The target is a helix-turn-helix transcriptional regulator from Paenibacillaceae.

Target sequence: MLSKLRQLRLQKGISQTYISKRLGFKHPSGYANIEMGRNRLSFEDAVIVADILGVEVSELQEDKVFFEQKLHVESKTSA

Starting antibody Fv, with VH and VL each numbered sequentially: VH: QVQLVQSGAEVKKPGASVKVSCKASGYTSTLDPVHWVRQAPGQGLEWMGYIYPDNGETKYNEKFKGKATMTSDTSASTAYMELSSLRSDDTAVYYCARQEYFNDLKTYWGQGTTVTVSS VL: DIVMTQSPSTLSASVGDRVTITCKASQSIEDLLAWYQQKPGKAPKLLISDASSLQSGVPSRFSGSGSGTEFTLTISSLQPDDFATYFCQQQVLLPGTFGQGTKLEIK

Folding the sequences together gives this model.
Amino acid sequence: MLSKLRQLRLQKGISQTYISKRLGFKHPSGYANIEMGRNRLSFEDAVIVADILGVEVSELQEDKVFFEQKLHVESKTSA
Amino acid sequence: QVQLVQSGAEVKKPGASVKVSCKASGYTSTLDPVHWVRQAPGQGLEWMGYIYPDNGETKYNEKFKGKATMTSDTSASTAYMELSSLRSDDTAVYYCARQEYFNDLKTYWGQGTTVTVSS
Amino acid sequence: DIVMTQSPSTLSASVGDRVTITCKASQSIEDLLAWYQQKPGKAPKLLISDASSLQSGVPSRFSGSGSGTEFTLTISSLQPDDFATYFCQQQVLLPGTFGQGTKLEIK
């Protein structure tokens, strides 16, 4: 569970499905798996999430939401 | 299968309080927020607030701040809503609804609890 | 807050009729709209998610369409079991606000 990421979303009152669709996931669970720590965001997707949450991307670093550039590419098709 | 069973109907006088319970059976997750929804007689559905059982975090509709208090007991898989200073216009059916963490468009509803406030 | 407005408030129809209920959002909700059916004394039942995705066990005579701010629930041939109240709900922001409801009555 990525506690800081989840807390920021709850504070803004934004649904997980909304973020999942904004990130281009086909299934609503795409973002929920990221909050659970099962998957990681690309840096590009982390910037999108930070913008939605009204924070700087650096504020997401505490939960290790993403690695530094290009270590892993996350699938947009999530289970 | 998740089933939500709410406590039974209540008849209260103005000024009293009531605490409605919502017990989950079957598979449960403390990540699933529990919402409370009011439906006055012949009226639509009115969202009151939610609680996340895993961390106790709540959010209330401004209309119900000071009226409703939402709590949970994760060891009992039970969420509670207490209504204070009851008035006749608090007469309604009160539903709990559990929202799936992995698909927050999916919601499981309790059967409803009728609270009647009469002098 | 996102305000959801349904029309009509009440609809009278006969078994076999095709009916249409509309829901309008005060701002774009993309396709994040759910349709619920509620019968007297019962909790709401989810029929459609994502504006058009039919839930398991829901008859194929139910369909949903729309995106952005305008959405439609259609029942292609009414059955006796379909007389109920129908609600839309947006799920972009928490709380997911409901429309005021459409009561579908037998003519």
């Amino acid at each position: 569970m990525l506690s800081k990421l989840r807390q920021l979303r709850l504070q803004k009152g934004i649904s997980q499905t909304y973020i999942s669709k904004r990130l281009g996931f086909k299934h609503p669970s795409g973002y929920a798996n990221i909050e659970m720590g099962r998957n990681r965001l690309s840096f590009e997707d982390a910037v999108i999430v930070a913008d939605i949450l009204g924070v700087e991307v650096s504020e997401l670093q505490e939960d290790k939401v993403f690695f530094e550039q290009k270590l892993h590419v996350e699938s947009k098709t999530s289970a | 299968q998740v089933q939500l069973v709410q406590s039974g109907a209540e008849v209260k006088k103005p000024g009293a309080s009531v605490k409605v319970s919502c017990k989950a059976s079957g598979y449960t997750s403390t990540l699933d927020p529990v919402h409370w929804v009011r439906q006055a007689p012949g009226q639509g559905l009115e969202w009151m607030g939610y609680i996340y059982p895993d961390n106790g975090e709540t959010k209330y509709n401004e209309k119900f701040k000071g009226k409703a208090t939402m709590t949970s007991d994760t060891s009992a898989s039970t969420a509670y809503m207490e209504l204070s200073s009851l008035r006749s216009d608090d007469t309604a059916v009160y539903y709990c609804a559990r929202q799936e963490y992995f698909n927050d468009l999916k919601t499981y509803w309790g059967q409803g609890t009728t609270v009647t406030v009469s002098s | 807050d996102i305000v959801m407005t349904q029309s009509p408030s009440t609809l009278s129809a006969s078994v076999g009729d095709r009916v249409t209920i509309t829901c309008k959002a005060s701002q774009s909700i993309e396709d994040l709209l759910a349709w619920y059916q509620q019968k007297p004394g019962k909790a709401p039942k989810l029929l459609i998610s994502d504006a058009s995705s039919l839930q398991s066990g829901v008859p194929s005579r139910f369909s949903g369409s729309g995106s952005g701010t305008e959405f439609t629930l259609t029942i292609s041939s009414l059955q006796p079991d379909d007389f109920a109240t129908y609600f839309c709900q947006q799920q972009v922001l928490l709380p997911g606000t409901f429309g005021q409801g459409t009561k579908l009555e037998i003519k």

All structures and binding outcomes described here are computed, and none has been checked by experiment.

## Variant 1

VH Y101R / VL L94Q is predicted to bind far worse than the starting design, which remains the incumbent. VH Tyr101, in CDR-H3, rests against target Met1, Gln16, Ala32 and Met36, hydrogen-bonding to Glu35 through its side chain and Gln16 through its backbone. VL Leu94, in CDR-L3, lies against target Gly13 and Ile14 and forms a main-chain hydrogen bond with Gly13. The more polar replacements may suit these surfaces poorly, but the variant cannot be placed reliably on the target, and their effects are inseparable.

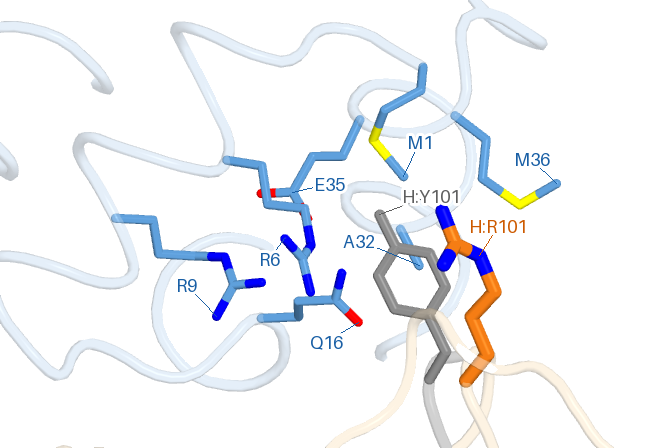
VH Y101R is shown near target Gln16, Glu35 and Met36, with the old side chain gray, the new one orange and target residues blue. These views use one predicted model apiece and draw its polar contacts as dashes; some don't hold up in repeat predictions, and the text doesn't count them.

## Variant 2

With VH Y101F alone, predicted affinity falls sharply. Phenylalanine keeps the aromatic ring and lacks only the hydroxyl, yet no dependable complex emerges. The hydrogen bond from that hydroxyl to the carboxylate of target Glu35 therefore appears to help anchor the loop.

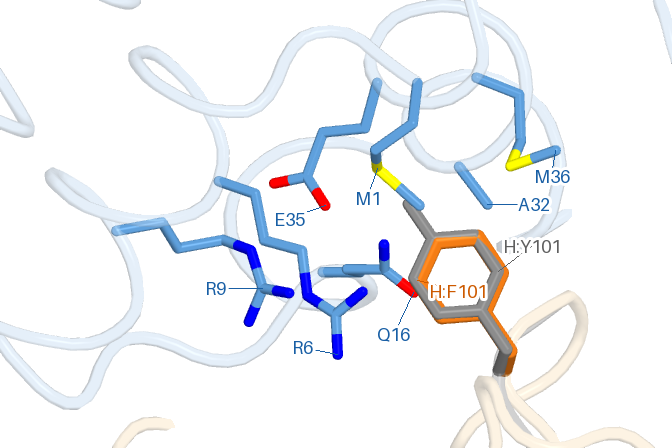
VH Y101F is drawn with target Ala32, Glu35 and Met36.

## Variant 3

VH Y52H/Y101V is expected to reduce affinity greatly. In the incumbent, VH Tyr52 of CDR-H2 leans on target Arg6 and Leu10. Histidine offers a smaller ring there, while valine at VH 101 has neither ring nor hydroxyl. Lost packing and hydrogen bonding are plausible causes, although the new contacts are too uncertain to interpret.

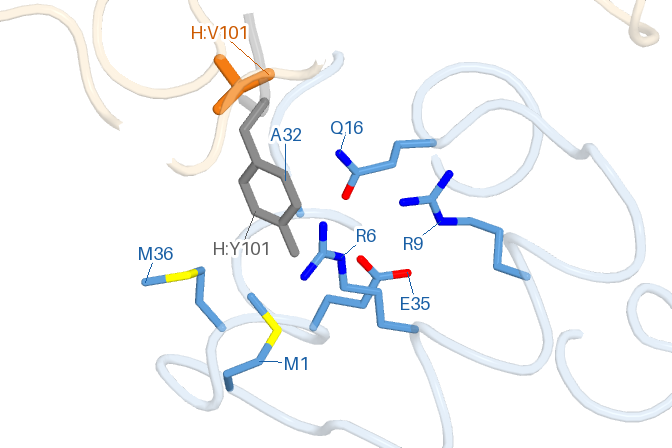
VH Y101V, superimposed on the incumbent's pose, appears beside target Gln16, Glu35 and Met36.

## Variant 4

Computed binding goes down steeply for VH Y50W/Y101F / VL V92I. VH Tyr50 originally grazes target Leu10, while VL Val92 meets target Tyr18 and bonds to Ser15 through its backbone. Both side chains grow, and the binding orientation becomes uncertain. Since VH Y101F is severely unfavorable alone, it could account for the result.

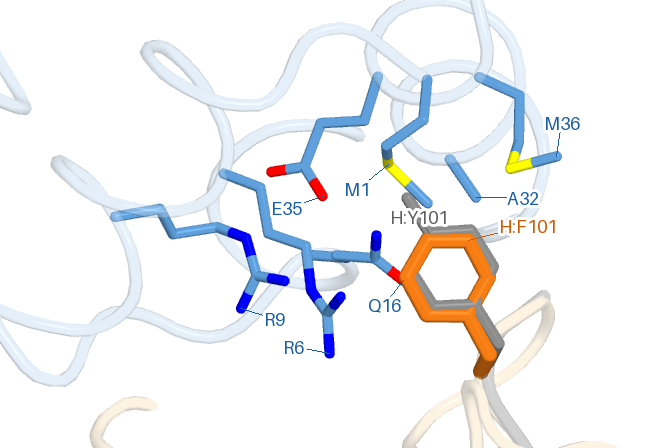
The VH Y101F substitution is shown among target Gln16, Ala32 and Glu35.

## Variant 5

VH Y101W / VL E30Y is predicted to impair binding severely. Tryptophan is bulkier than VH Tyr101 and probably cannot reproduce its bond to target Glu35. VL Glu30, in CDR-L1, only skims target Tyr18 and Arg22 in the incumbent. The variant has no trustworthy bound structure, and the effect of tyrosine at VL 30 remains open.

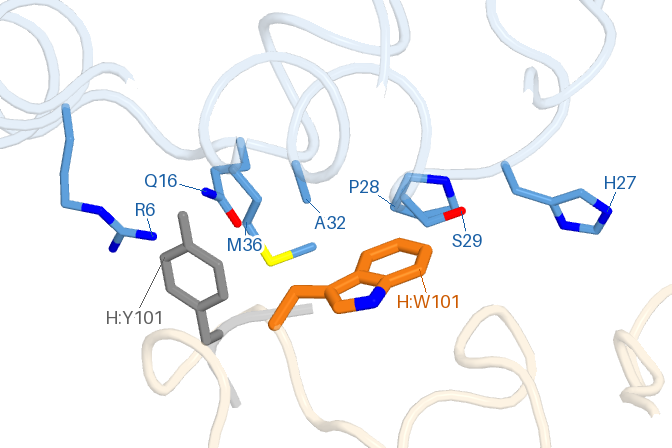
VH Y101W appears with target His27, Pro28, Ser29 and Met36.

## Variant 6

Predicted affinity rises with VH P33L / VL P95F, which becomes the incumbent. Neither proline contacts the target consistently. VH Leu33, in CDR-H1, now brushes target Arg6 and Leu10, whereas VL Phe95, in CDR-L3, still has no stable partner.

Elsewhere, VH Lys59 gains a hydrogen bond to the backbone of target Gln11, and VH Asp104 settles against target Ser15. The salt bridge between VH Asp54 and target Arg6 disappears, as does packing of VH Tyr52 with target Leu10 and VL Leu32 with target Thr17. Proline restricts the backbone, so its removal may let the loops reseat, though neither substitution can be credited separately.

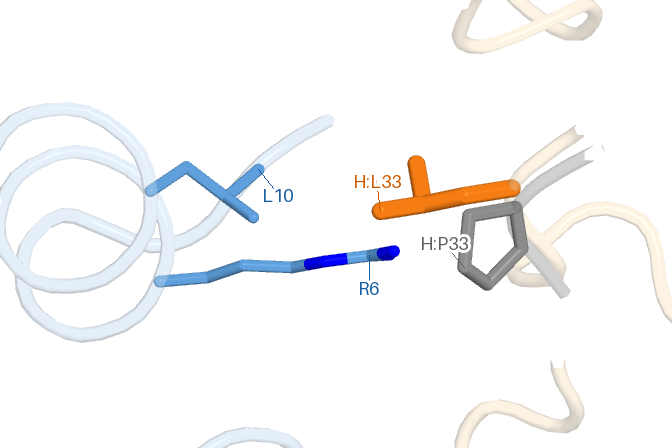
VH P33L is shown beside target Arg6 and Leu10.

## Variant 7

VL L94I leaves predicted affinity essentially unchanged and is not retained. Isoleucine preserves the packing and main-chain bond with target Gly13 and also reaches Leu10 and Ile14. However, VH Lys59 loses its bond to target Gln11 and VH Asp104 its contact with target Ser15, so the gains and losses may cancel.

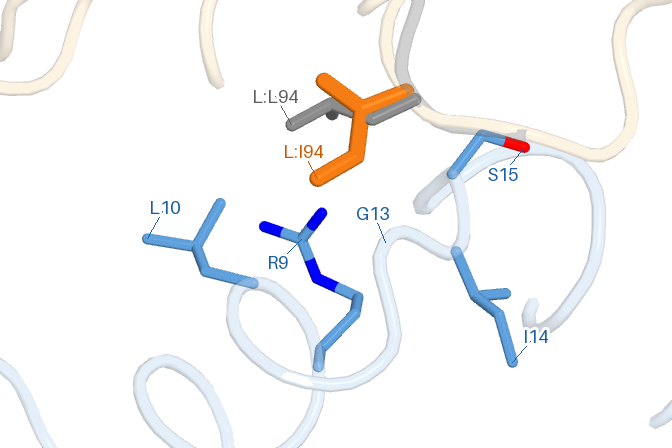
VL L94I is drawn with target Leu10, Gly13 and Ile14.

## Variant 8

VH Y101L/F102W is predicted to bind worse than the incumbent. VH Leu101 keeps the backbone bond to target Gln16 and contact with Met36, but gives up the Glu35 bond and packing with Arg6, Gln16 and Ala32. VH Phe102 fits against target Ala32, Met36 and Arg38 and shares a main-chain bond with Ser29, whereas tryptophan makes only glancing contacts. Hydrophobicity alone seems insufficient here without the matching shape and polar group.

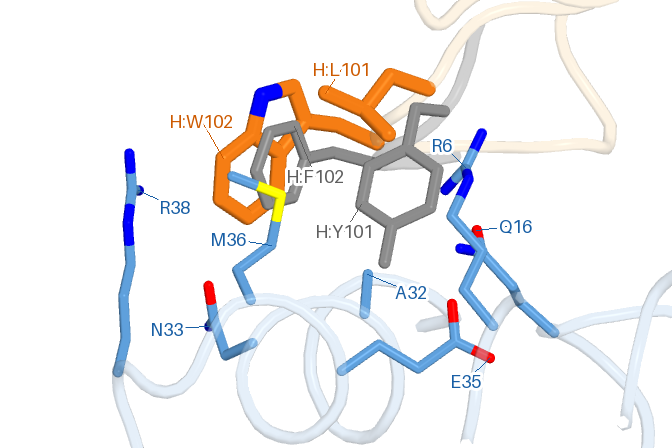
VH Y101L/F102W appears among target Gln16, Ala32, Glu35, Met36 and Arg38.

## Variant 9

For VL L32V/L94Y, computed binding goes down. VL Val32 retains leucine's contacts with target Tyr18 and Lys21. VL Tyr94 keeps its hold on target Gly13, adding a hydrogen bond to Arg9 and packing with Ser15, which VH Asp104 no longer meets. These contacts do not readily explain the decline.

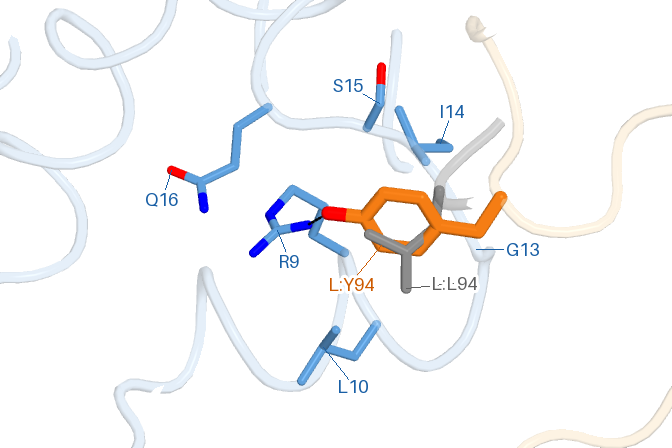
VL L94Y is shown with target Arg9, Gly13 and Ser15.

## Variant 10

VL L94F is expected to reduce affinity. Like isoleucine, phenylalanine preserves the interactions with target Gly13 and adds Leu10 and Ile14, so the contacts offer no clear cause. Together with the tyrosine variant, this suggests that an aromatic ring fits less comfortably here than a branched aliphatic group.

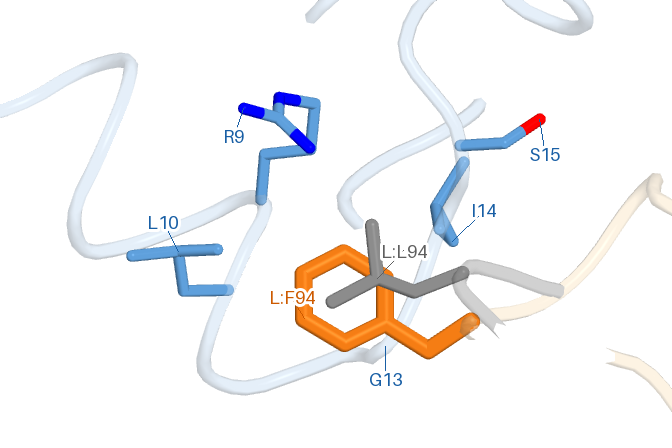
VL L94F is drawn beside target Leu10, Gly13 and Ile14.

## Variant 11

With VH Y101K/F102Y/N103E, predicted affinity falls. VH Lys101 retains only the backbone bond to target Gln16. VH Tyr102 packs much as phenylalanine does, but trades the main-chain bond with target Ser29 for a hydrogen bond to Arg38. VH Asn103 rests on target His27, which glutamate merely grazes. Losing the VH Tyr101 side chain is the likeliest cause, though it is not isolated here.

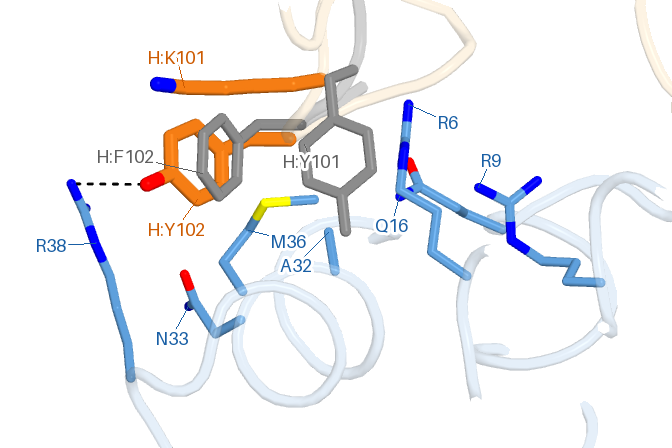
VH Y101K/F102Y is shown with target Gln16, Ala32, Met36 and Arg38.

## Variant 12

VH N103P/L105I / VL L93V is predicted to bind much worse. In the incumbent, VH Asn103 meets target His27, VH Leu105 covers target Thr17 and Pro28, and VL Leu93 lightly touches target Gly13 to Ser15. No reliable complex is obtained for the variant. Proline and the beta-branched replacements all limit backbone freedom, and any could disturb neighboring hydrogen bonds.

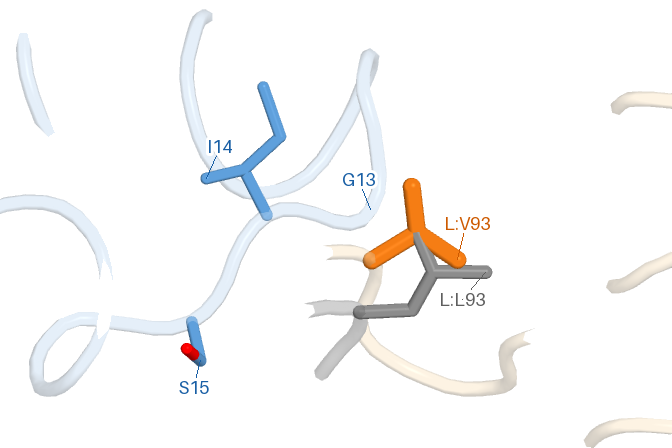
VL L93V appears alongside target Gly13, Ile14 and Ser15.

## Variant 13

VL E30I is predicted to improve binding and is carried into the incumbent. Where glutamate only skims target Tyr18 and Arg22, isoleucine nestles against Tyr18 and Lys21. Despite the nearby positive charges, this position seems to benefit more from nonpolar contact with the tyrosine ring and the lysine's hydrocarbon stem than from a carboxylate.

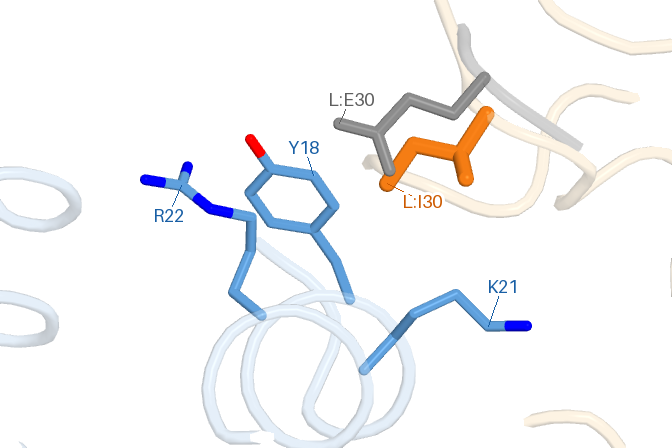
VL E30I is drawn with target Tyr18, Lys21 and Arg22.

## Variant 14

Computed binding goes down drastically with VH L33K/Y101N/N103H. Lysine puts a positive charge where VH Leu33 brushes target Arg6 and Leu10, and histidine replaces VH Asn103, now against target Pro28. Asparagine at VH 101 is probably too short to reach target Glu35. Each might contribute, but the variant's placement is too uncertain to tell.

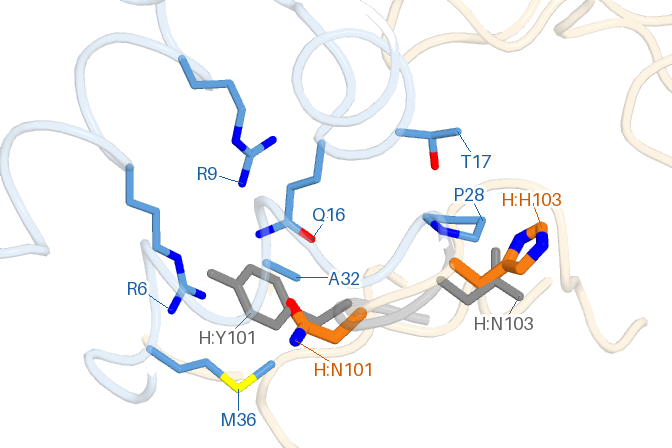
VH Y101N/N103H is shown near target Gln16, Pro28, Ala32 and Met36.

## Variant 15

VH N55S/K106I/T107I is expected to enhance affinity and becomes the incumbent. In CDR-H2, VH Ser55 loses asparagine's faint contact with target Leu2, while VH 106 and 107 in CDR-H3 have no persistent target contact before or after.

Nearby, VH Phe102 gains a backbone bond to target Gln16 and releases Arg38, and VH Asp104 shifts its packing from target Ser15 and Gln16 to Thr17. The benefit is presumably indirect, perhaps through the shape of CDR-H3, and cannot be assigned to one substitution.

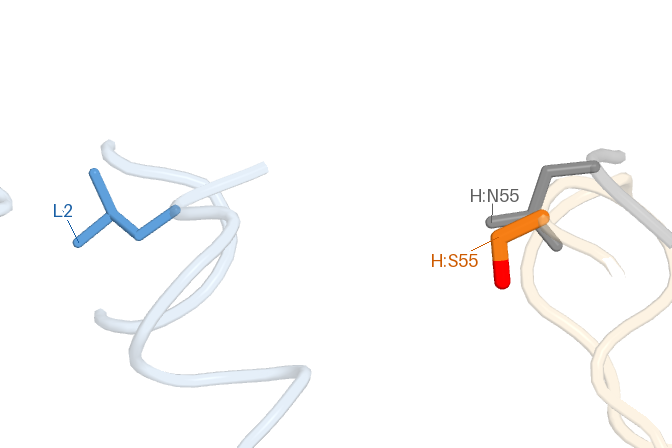
VH N55S appears beside target Leu2.

## The final design

Variant 15 is the best design overall and is predicted to bind far better than the start, with a confidently modelled interface. It carries VH P33L/N55S/K106I/T107I and VL E30I/P95F.

Final sequence: VH: QVQLVQSGAEVKKPGASVKVSCKASGYTSTLDLVHWVRQAPGQGLEWMGYIYPDSGETKYNEKFKGKATMTSDTSASTAYMELSSLRSDDTAVYYCARQEYFNDLIIYWGQGTTVTVSS VL: DIVMTQSPSTLSASVGDRVTITCKASQSIIDLLAWYQQKPGKAPKLLISDASSLQSGVPSRFSGSGSGTEFTLTISSLQPDDFATYFCQQQVLLFGTFGQGTKLEIK

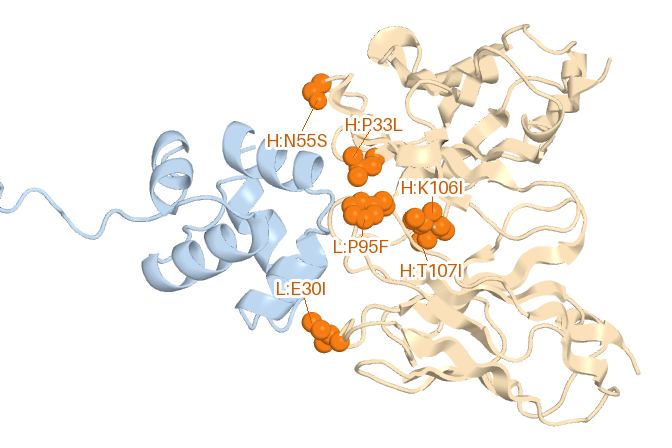
The final complex is shown with the target pale blue, the binder pale orange and side chains that differ from the start as orange spheres.

The predictions favor tyrosine at VH 101, with its ring against target Ala32 and Met36 and its hydroxyl bonded to Glu35. Every variant replacing it fares worse, although only phenylalanine is tested alone. Beside it, the best design retains the aromatic VH Phe102 and the acidic VH Asp104, which hydrogen-bonds to target Gln16 and Thr17.

In VL, the models favor isoleucine at 30 against target Tyr18 and Lys21, next to the salt bridge from VL Asp31 to that lysine. The backbone of VL 91, 92 and 94 holds target Gly13 and Ser15, with leucine or isoleucine preferred at VL 94. Replacing the prolines at VH 33 and VL 95 is favored as a pair, as are the substitutions at VH 55, 106 and 107 as a group. The predictions argue against losing VH Tyr101, placing an aromatic ring at VL 94, or combining proline at VH 103 with beta-branched residues at VH 105 and VL 93.